Q: Which surface of the target, a hemerythrin family protein from Neptuniibacter, does this 92-residue minibinder cover?

The target sequence is MTITSELIWQDQQHQTLFQLIDEIKAEQVDLSTFTRLIDYAEHHFSLEELYMQQLNYPDYEAHFQAHNKFRNELLKMLDGHQEYTPELREMLASFLSEWLKRHIFGVDKRLEAYILASERK

The starting binder is ESKLEKLLEKIAKFAEKNRGKLSKKLVKKAFSDDQLELLAKAFEKAMFIDENEEEEDEDTKTFRRIYDKHDSSSFFIAFMYAFMYVKELRSQ

Computed backbone of the complex, before any changes:
């Protein structure tokens, strides 16, 4: 169950995202931990959005809104007034992992199938 | 004003009052199990919408309206504790 997509680039990016989320639970965490996750998530979302635009993906708007929700929630993690205790970091990593799994095995699976179908034509 | 709307306003004020000091213990003290379940259900539905679910019910509209007008990490963190606590209850 280590493979998340038949598209090599998509699976590699999914694996990297899980890795970056796990770093939130690391013994030593600083602001760069969160900014690396946020920056990579933007890289991943932007590439998927480019594919959706180039292929005229019919469910573009719903998938884009799912990305926007994640973008907005990730940015809240940069609030300098919040102390990130070990308990809170574990809960945050758990939430983000759950969201990523639902995204991968939900909307991303439909995009994956669409991309693969367009390549056979 | 719906029961969910009143509860959302309550947790928003609670989160602001306890900015930077939120904890699992504090959230559990301030809200009943039933209140936490309602909050967590609304949060989960609003945050994890599947693209095949084209209908947005009134509870999700209420959640989005109130949640989106608060741009504070404290509000988000309060929901994180509610969400995780309810997941613990469901897994018993």
């Amino acid at each position: 169950m280590t493979i998340t997509s038949e598209l090599i680039w998509q699976d590699q990016q999914h694996q990297t995202l899980f890795q970056l989320i796990d770093e939130i639970k690391a013994e030593q965490v600083d602001l760069s931990t969160f900014t690396r996750l946020i920056d990579y998530a933007e890289h991943h979302f932007s590439l998927e959005e480019l594919y959706m635009q180039q292929l005229n993906y019919p469910d573009y708007e719903a998938h884009f809104q799912a990305h926007n929700k994640f973008r907005n929630e990730l940015l809240k993690m940069l609030d300098g007034h919040q102390e990130y205790t070990p308990e809170l970091r574990e809960m945050l990593a758990s939430f983000l992992s759950e969201w990523l799994k639902r995204h991968i095995f939900g909307v991303d699976k439909r995009l994956e199938a669409y991309i693969l179908a367009s390549e056979r034509k | 004003e719906s029961k969910l709307e009143k509860l959302l306003e309550k947790i928003a004020k609670f989160a602001e009052k306890n900015r930077g000091k939120l904890s699992k213990k504090l959230v559990k003290k301030a809200f009943s199990d039933d209140q936490l379940e309602l909050l967590a259900k609304a949060f989960e539905k609003a945050m994890f919408i599947d693209e095949n679910e084209e209908e947005e019910d009134e509870d999700t509209k209420t959640f989005r309206r109130i949640y989106d007008k608060h741009d504070s990490s404290s509000f988000f963190i309060a929901f994180m504790y509610a969400f995780m606590y309810v997941k613990e209850l469901r897994s018993q």

A: Mainly two helices and the loop between them. The target offers nonpolar Leu88, Met91, Leu92, Phe95 and Trp99, bordered by charged Lys69, Glu73, Lys76, Glu98, Arg102 and Arg110. All structures and binding outcomes here are computed, not measured.

Q: Does changing the binder's Glu51 to Pro and Phe76 to Ser improve on the starting design?

A: No, predicted binding declines. Position 51, in helix 3, gives up a salt bridge to the target's Arg110. In helix 5, Ser76 hydrogen-bonds to the target's Glu73 but loses the ring's packing against Leu92 and Phe95. The binder shifts, and the start remains the running best. Proline may strain the helix, though the two effects cannot be separated.

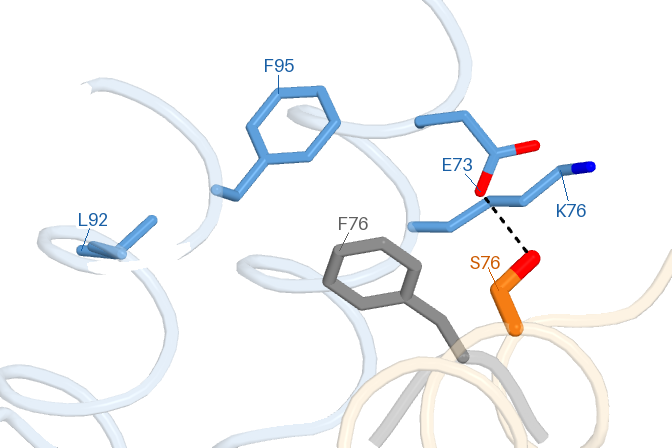
Phe76 to Ser, with the old side chain gray, the new one orange, and the target's Glu73, Lys76, Leu92 and Phe95 blue. Only one of the repeated predictions is pictured each time, with dashes for its possible hydrogen bonds; the discussion ignores those that don't recur across predictions.

Q: Does the variant with Phe48 to Tyr and Tyr81 to Lys hold the target more tightly?

A: Seemingly not; its predicted grip loosens sharply. Phe48, in helix 3, normally lies against the target's Phe95, Glu98, Trp99 and Arg102, while Tyr81, in helix 5, covers Leu88 and Met91. The variant has no reliable placement, so I can only infer that added polarity suits one or both patches poorly.

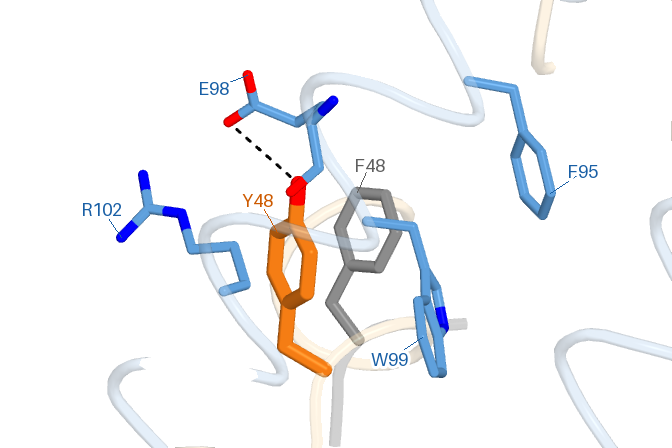
Phe48 to Tyr, with the target's Phe95, Glu98, Trp99 and Arg102.

Q: What do Phe48 to Ala and Ile77 to Val do to affinity?

A: They greatly reduce it in the prediction, and again the binding position is uncertain. Both remove nonpolar bulk: a whole ring at 48, and one carbon from a side chain that meets the target's Gln82 and Leu88. Poorer filling is a plausible cause.

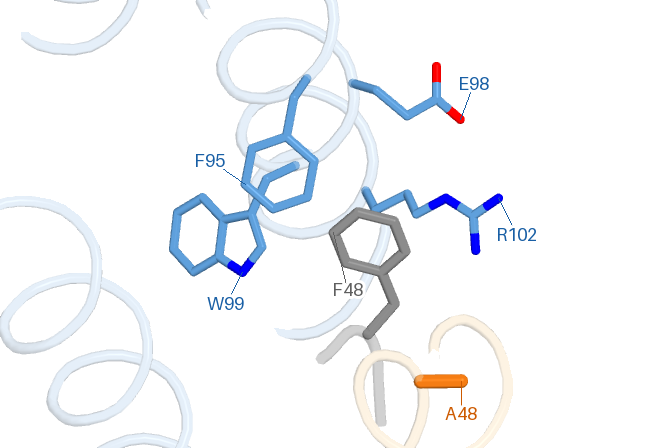
Phe48 to Ala, laid onto the earlier pose, with the target's Phe95, Glu98, Trp99 and Arg102.

Q: Are Phe43 to Trp and Phe48 to His gain-of-affinity substitutions?

A: No, predicted affinity drops steeply. Trp43 still meets the target's Phe95, but His48 only grazes Arg102, and the binder shifts. Histidine's smaller, polar ring is probably a poor partner for the target's Phe95 and Trp99.

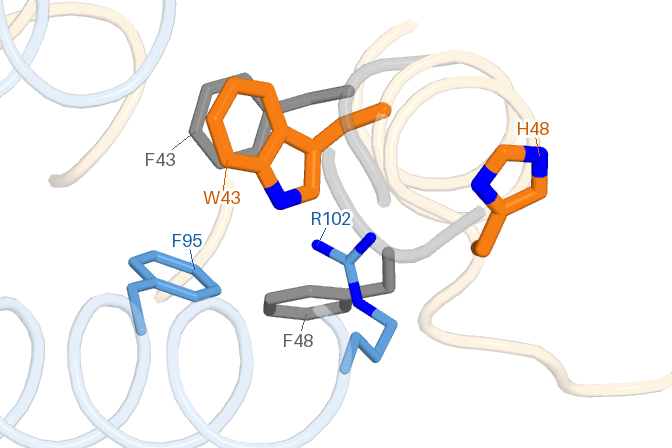
Phe43 to Trp and Phe48 to His, with the target's Phe95 and Arg102.

Q: Compared with the running best, do Asn52 to Leu and Met84 to Phe improve binding?

A: Yes, predicted binding improves, and this variant becomes the running best. Asn52 only brushes the target's Arg110, whereas leucine rests against Asp59, Ala62 and Arg110. Phe84, in helix 5, keeps methionine's contacts with the target's Met91 and Ser94 and adds Phe95. The binder's Glu53 and Asp71 also gain salt bridges. Fuller packing at either site could be responsible.

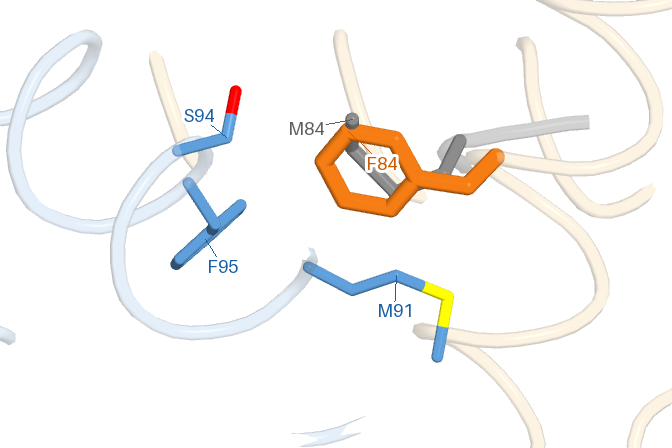
Met84 to Phe, with the target's Met91, Ser94 and Phe95.

Q: Do Glu51 to Ile and Phe84 to Trp tighten the hold?

A: Seemingly not; the modelled grip loosens. Glu51, now paired with the target's Lys69, trades that salt bridge for isoleucine's packing against Trp99, Arg102 and His103. Trp84 loses touch with the target's Phe95, so a larger ring does not necessarily cover more.

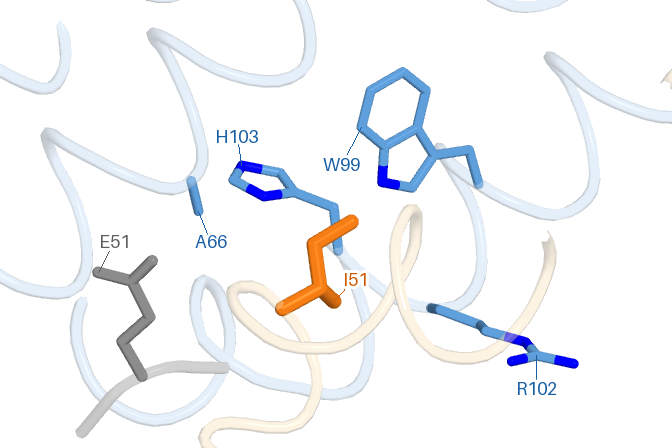
Glu51 to Ile, with the target's Ala66, Trp99, Arg102 and His103.

Q: How do Met80 to Gln and Phe84 to Tyr affect affinity?

A: They lower predicted affinity substantially. In helix 5, Gln80 keeps the target's Phe95 but loses Met91. Tyr84 gains a hydrogen bond to the backbone of Phe95 and loses Ser94, while the binder's Ser73 releases the target's Lys76 and Asp79. Polar groups may be costly to bury on this greasy patch.

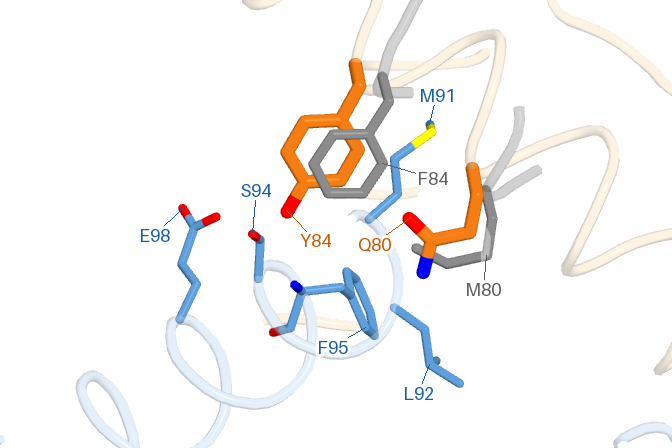
Met80 to Gln and Phe84 to Tyr, with the target's Met91, Leu92, Ser94, Phe95 and Glu98.

Q: Is there an affinity gain from Asp71 to Asn with Phe76 to Ser?

A: Yes, computed affinity improves, and both carry forward. The loop residue Asp71 pairs with the target's Lys76 but sits near the negative Glu73. Asparagine hydrogen-bonds to that lysine without the repulsion, and Ser76 hydrogen-bonds to both target residues. Neutral polar groups seem to suit these mixed charges. Ser76 also appears in the earlier losing variant, so its effect may depend on the accompanying changes.

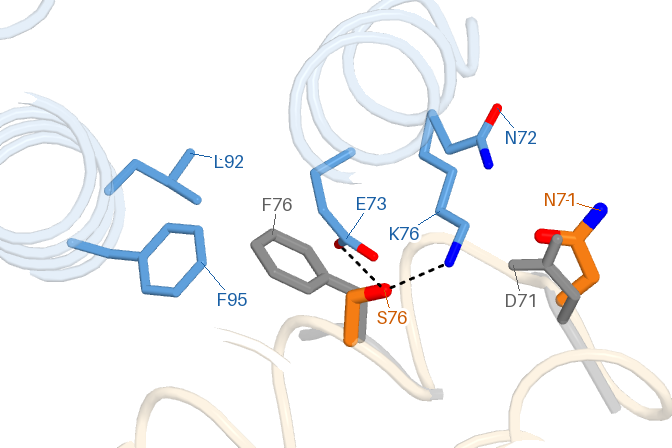
Asp71 to Asn and Phe76 to Ser, with the target's Asn72, Glu73, Lys76, Leu92 and Phe95.

Q: Do Glu51 to Pro and Phe83 to Arg improve on the running best?

A: No, predicted binding declines sharply. Glu51 has no stable partner here, and proline merely grazes the target's Ala62. Phe83, in helix 5, only brushes the target's Arg102, and arginine forms a salt bridge with Glu98. However, the binder's Glu44 loses its bridge to Arg102.

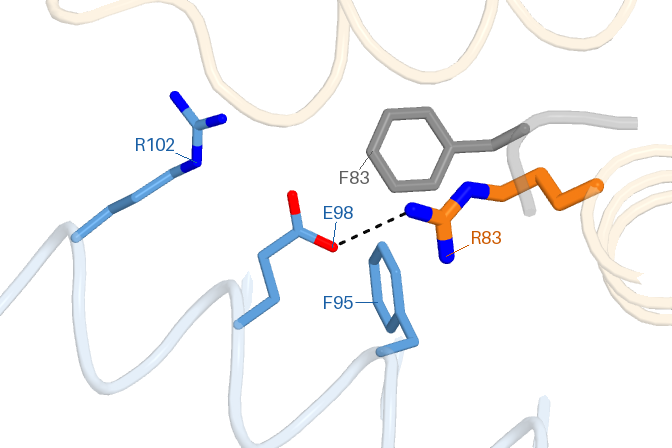
Phe83 to Arg, with the target's Phe95, Glu98 and Arg102.

Q: Does Phe83 to Arg with Phe84 to Met grip more tightly?

A: Seemingly not; the predicted hold is much looser. Arg83 again reaches the target's Glu98 but lies near the positive Arg102, and the binder's Glu44 again loses its bridge. Met84 retains only the target's Met91, giving up Ser94 and Phe95.

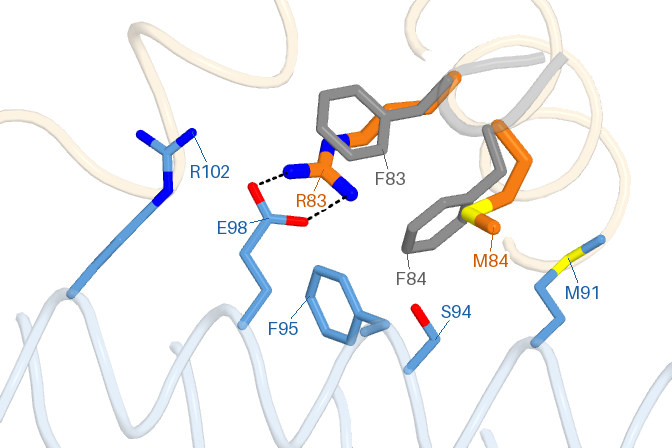
Phe83 to Arg and Phe84 to Met, with the target's Met91, Ser94, Phe95, Glu98 and Arg102.

Q: What happens to affinity with Ile77 to Val and Phe83 to Arg?

A: It falls steeply in the prediction. Val77 keeps the target's Leu88 but no longer reaches Gln82. Arg83 has now accompanied large losses with three different partners, despite always pairing with the target's Glu98. It is the common suspect, perhaps because the phenylalanine supports the binder's own fold.

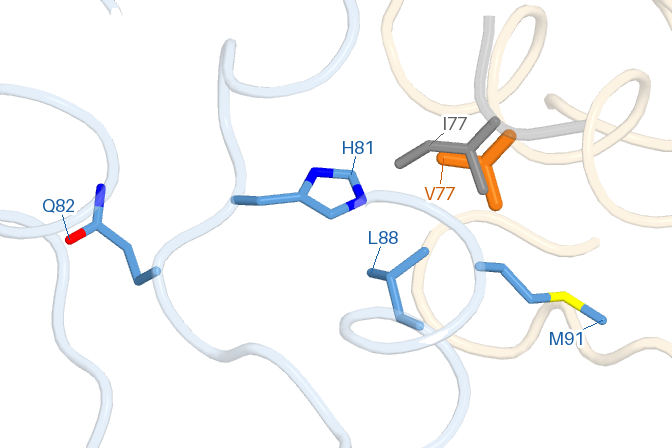
Ile77 to Val, with the target's His81, Gln82, Leu88 and Met91.

Q: Are Lys24 to Leu and Phe48 to Glu affinity-raising substitutions?

A: No, they greatly reduce predicted affinity. In helix 2, position 24 exchanges a backbone hydrogen bond with the target's Glu87 for packing against Met91. Glu48 loses the ring's contacts, only skimming the target's Arg102, and the binder shifts. A carboxylate probably fits badly beside the target's aromatics and Glu98.

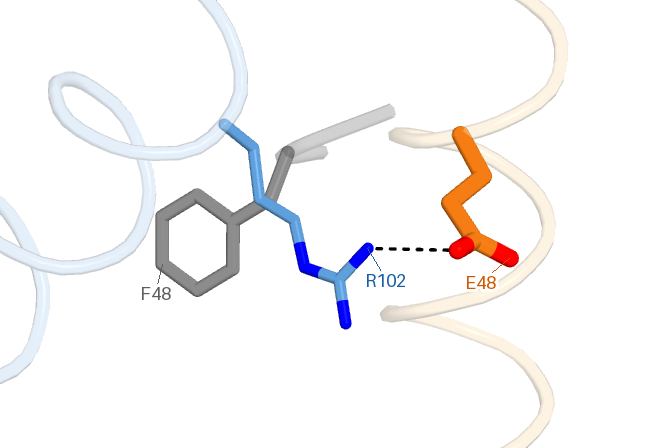
Phe48 to Glu, with the target's Arg102.

Q: Is binding better than the running best's with Phe48 to Val and Ser76 to Lys?

A: No, it is predicted to be far weaker, and the binder docks differently. Val48 now meets the target's Ser46 and Leu47, while the new lysine lies against Thr35 and pairs with Asp39. Losing both the ring and serine's hydrogen bonds may leave too little to hold the original arrangement.

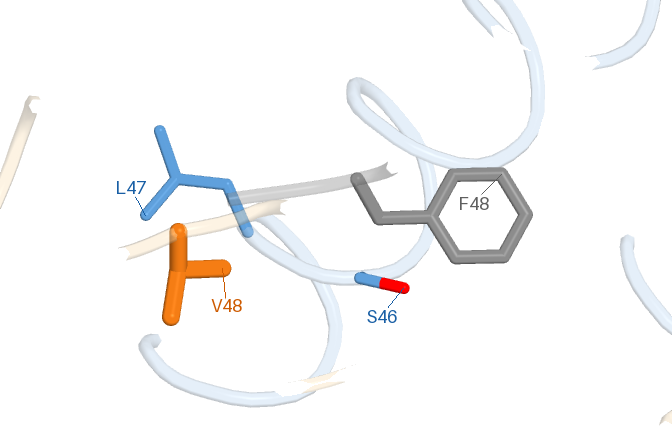
Phe48 to Val, with the target's Ser46 and Leu47.

Q: Does the variant with Phe48 to Tyr and Tyr81 to Gln hold on more firmly?

A: Seemingly not; its computed grip is much weaker, with no trustworthy placement. In the running best, Tyr81 hydrogen-bonds to the target's Glu87 and covers Leu88 and Met91. Both Tyr48 variants also remove this ring, so the added hydroxyl at 48 cannot be blamed alone.

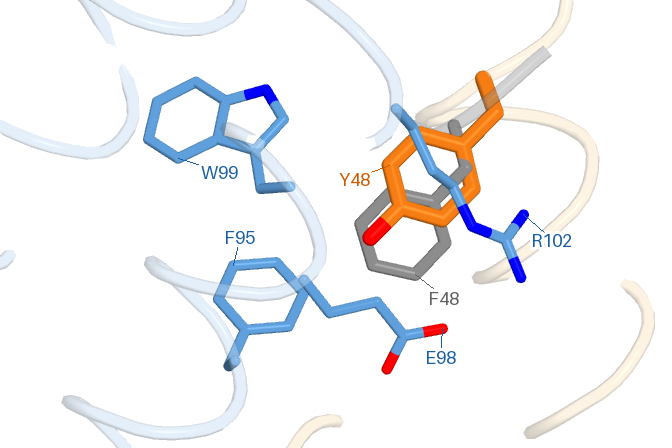
Phe48 to Tyr, with the target's Phe95, Glu98, Trp99 and Arg102.

Q: What do the binder's Tyr81 to Thr and Lys87 to Asn do to affinity?

A: They reduce predicted affinity markedly. Thr81 keeps only the target's Met91, losing Glu87 and Leu88, and Asn87 forfeits the salt bridge to Glu98. Both side chains are probably too short to reach their former partners.

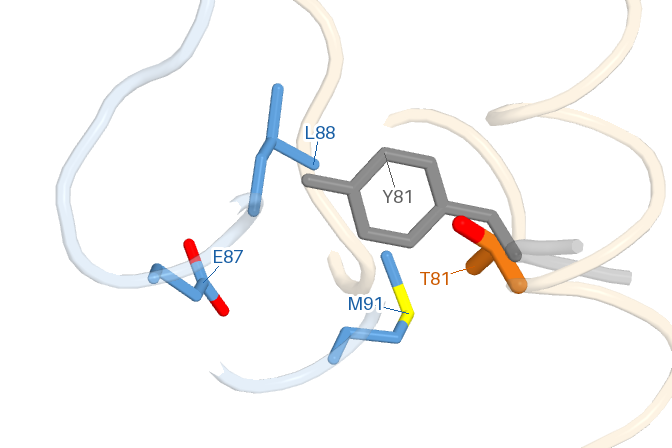
Tyr81 to Thr, with the target's Glu87, Leu88 and Met91.

Q: Do Glu44 to Asp and Ala46 to Leu bring a gain in affinity?

A: No, predicted affinity is about unchanged, and the running best stays. In helix 3, Asp44 preserves the salt bridge to the target's Arg102. Position 46 hydrogen-bonds to the target's Lys69 through its backbone, which leucine can do as well as alanine.

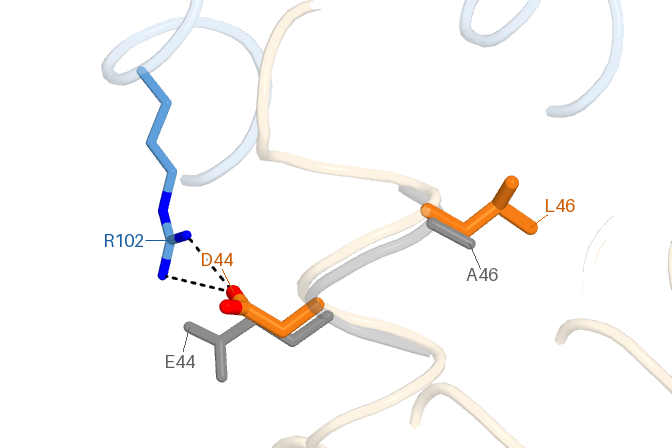
Glu44 to Asp and Ala46 to Leu, with the target's Arg102.

Q: Compared with the running best, do Arg19 to Asn and Phe48 to Trp improve binding?

A: Yes, modelled binding improves, making this the running best. Loop residue 19 goes from resting on the target's His81 to brushing it and Gln82. Trp48 keeps Phe95, Glu98, Trp99 and Arg102 as partners, and the binder's Glu51 gains a hydrogen bond to the target's His103. The broader ring may fill the site better, though Asn19 could contribute.

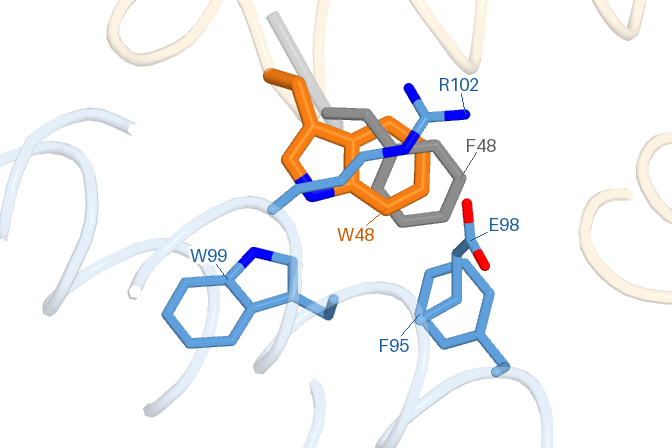
Phe48 to Trp, with the target's Phe95, Glu98, Trp99 and Arg102.

Q: Do Ile49 to Ala and Asp50 to Gln strengthen the hold?

A: Seemingly not; the predicted grip loosens greatly. Ile49 has little target contact to lose, but Asp50 rests on the target's Ala62 and pairs with Lys69. Neutral Gln50 moves to Arg102, and the binder's Glu51 releases His103. The lost charge may matter, as may isoleucine's support of helix 3.

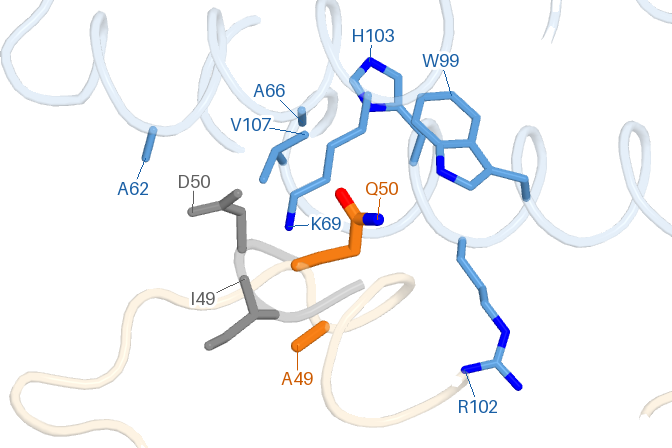
Ile49 to Ala and Asp50 to Gln, with the target's Ala62, Lys69, Arg102 and His103 among those drawn.

Q: What do Asn19 to Thr and Met47 to Asp do to affinity?

A: They cut predicted affinity sharply. Thr19, like asparagine, only skims the target's His81. Met47 lies against the target's Glu73, whereas aspartate pairs with Arg102, and the binder's Glu44 loses that partner. Trp48 also loses the target's Glu98. The new bridge appears to displace existing contacts.

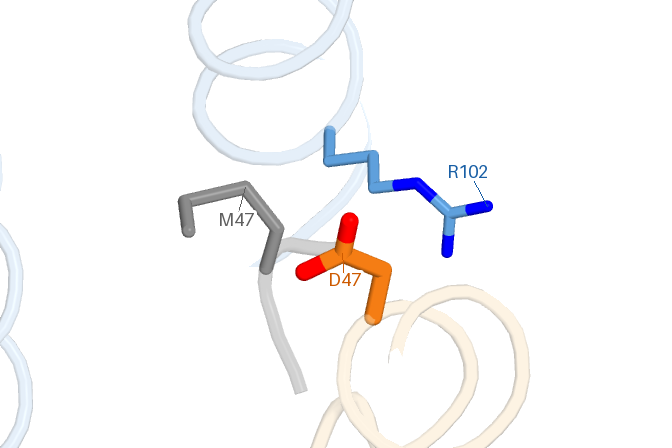
Met47 to Asp, with the target's Arg102.

Q: Which design is best overall?

A: The one combining Arg19 to Asn, Phe48 to Trp, Asn52 to Leu, Asp71 to Asn, Phe76 to Ser and Met84 to Phe. It is predicted to bind far better than the start, with a confidently modelled interface.

Its sequence is ESKLEKLLEKIAKFAEKNNGKLSKKLVKKAFSDDQLELLAKAFEKAMWIDELEEEEDEDTKTFRRIYDKHNSSSFSIAFMYAFFYVKELRSQ

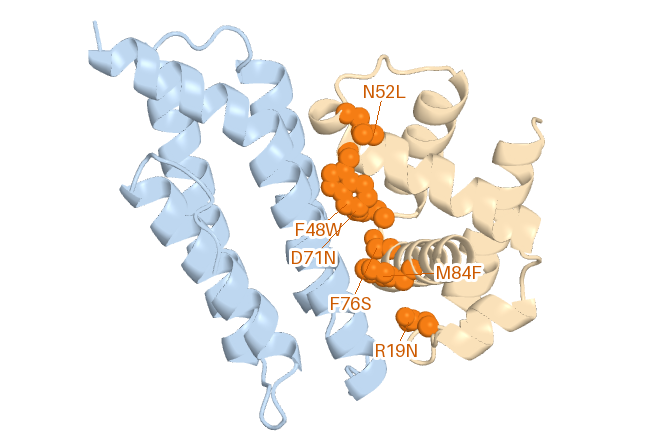
The final complex, with the target pale blue, the binder pale orange and the substituted side chains as orange spheres.

Q: What does this target want from a binder?

A: The predictions favor a nonpolar center: Trp or Phe at binder position 48 against the target's Phe95, Trp99 and Arg102, with Phe43, Ile77, Met80, Tyr81 and Phe84 covering the stretch from Leu88 to Phe95. Around it they favor acids at 44, 50 and 53 facing the target's Arg102, Lys69 and Arg110, and a lysine at 87 facing Glu98. Neutral Asn71 and Ser76 suit the target's mixed charges at Glu73 and Lys76.

They disfavor small or charged residues at 48, loss of the ring at 81, polar groups at 80 and 84, proline at 51, and new salt bridges from Arg83 or Asp47. Because every variant carries two substitutions, these preferences are inferences, firmest where they recur with different partners.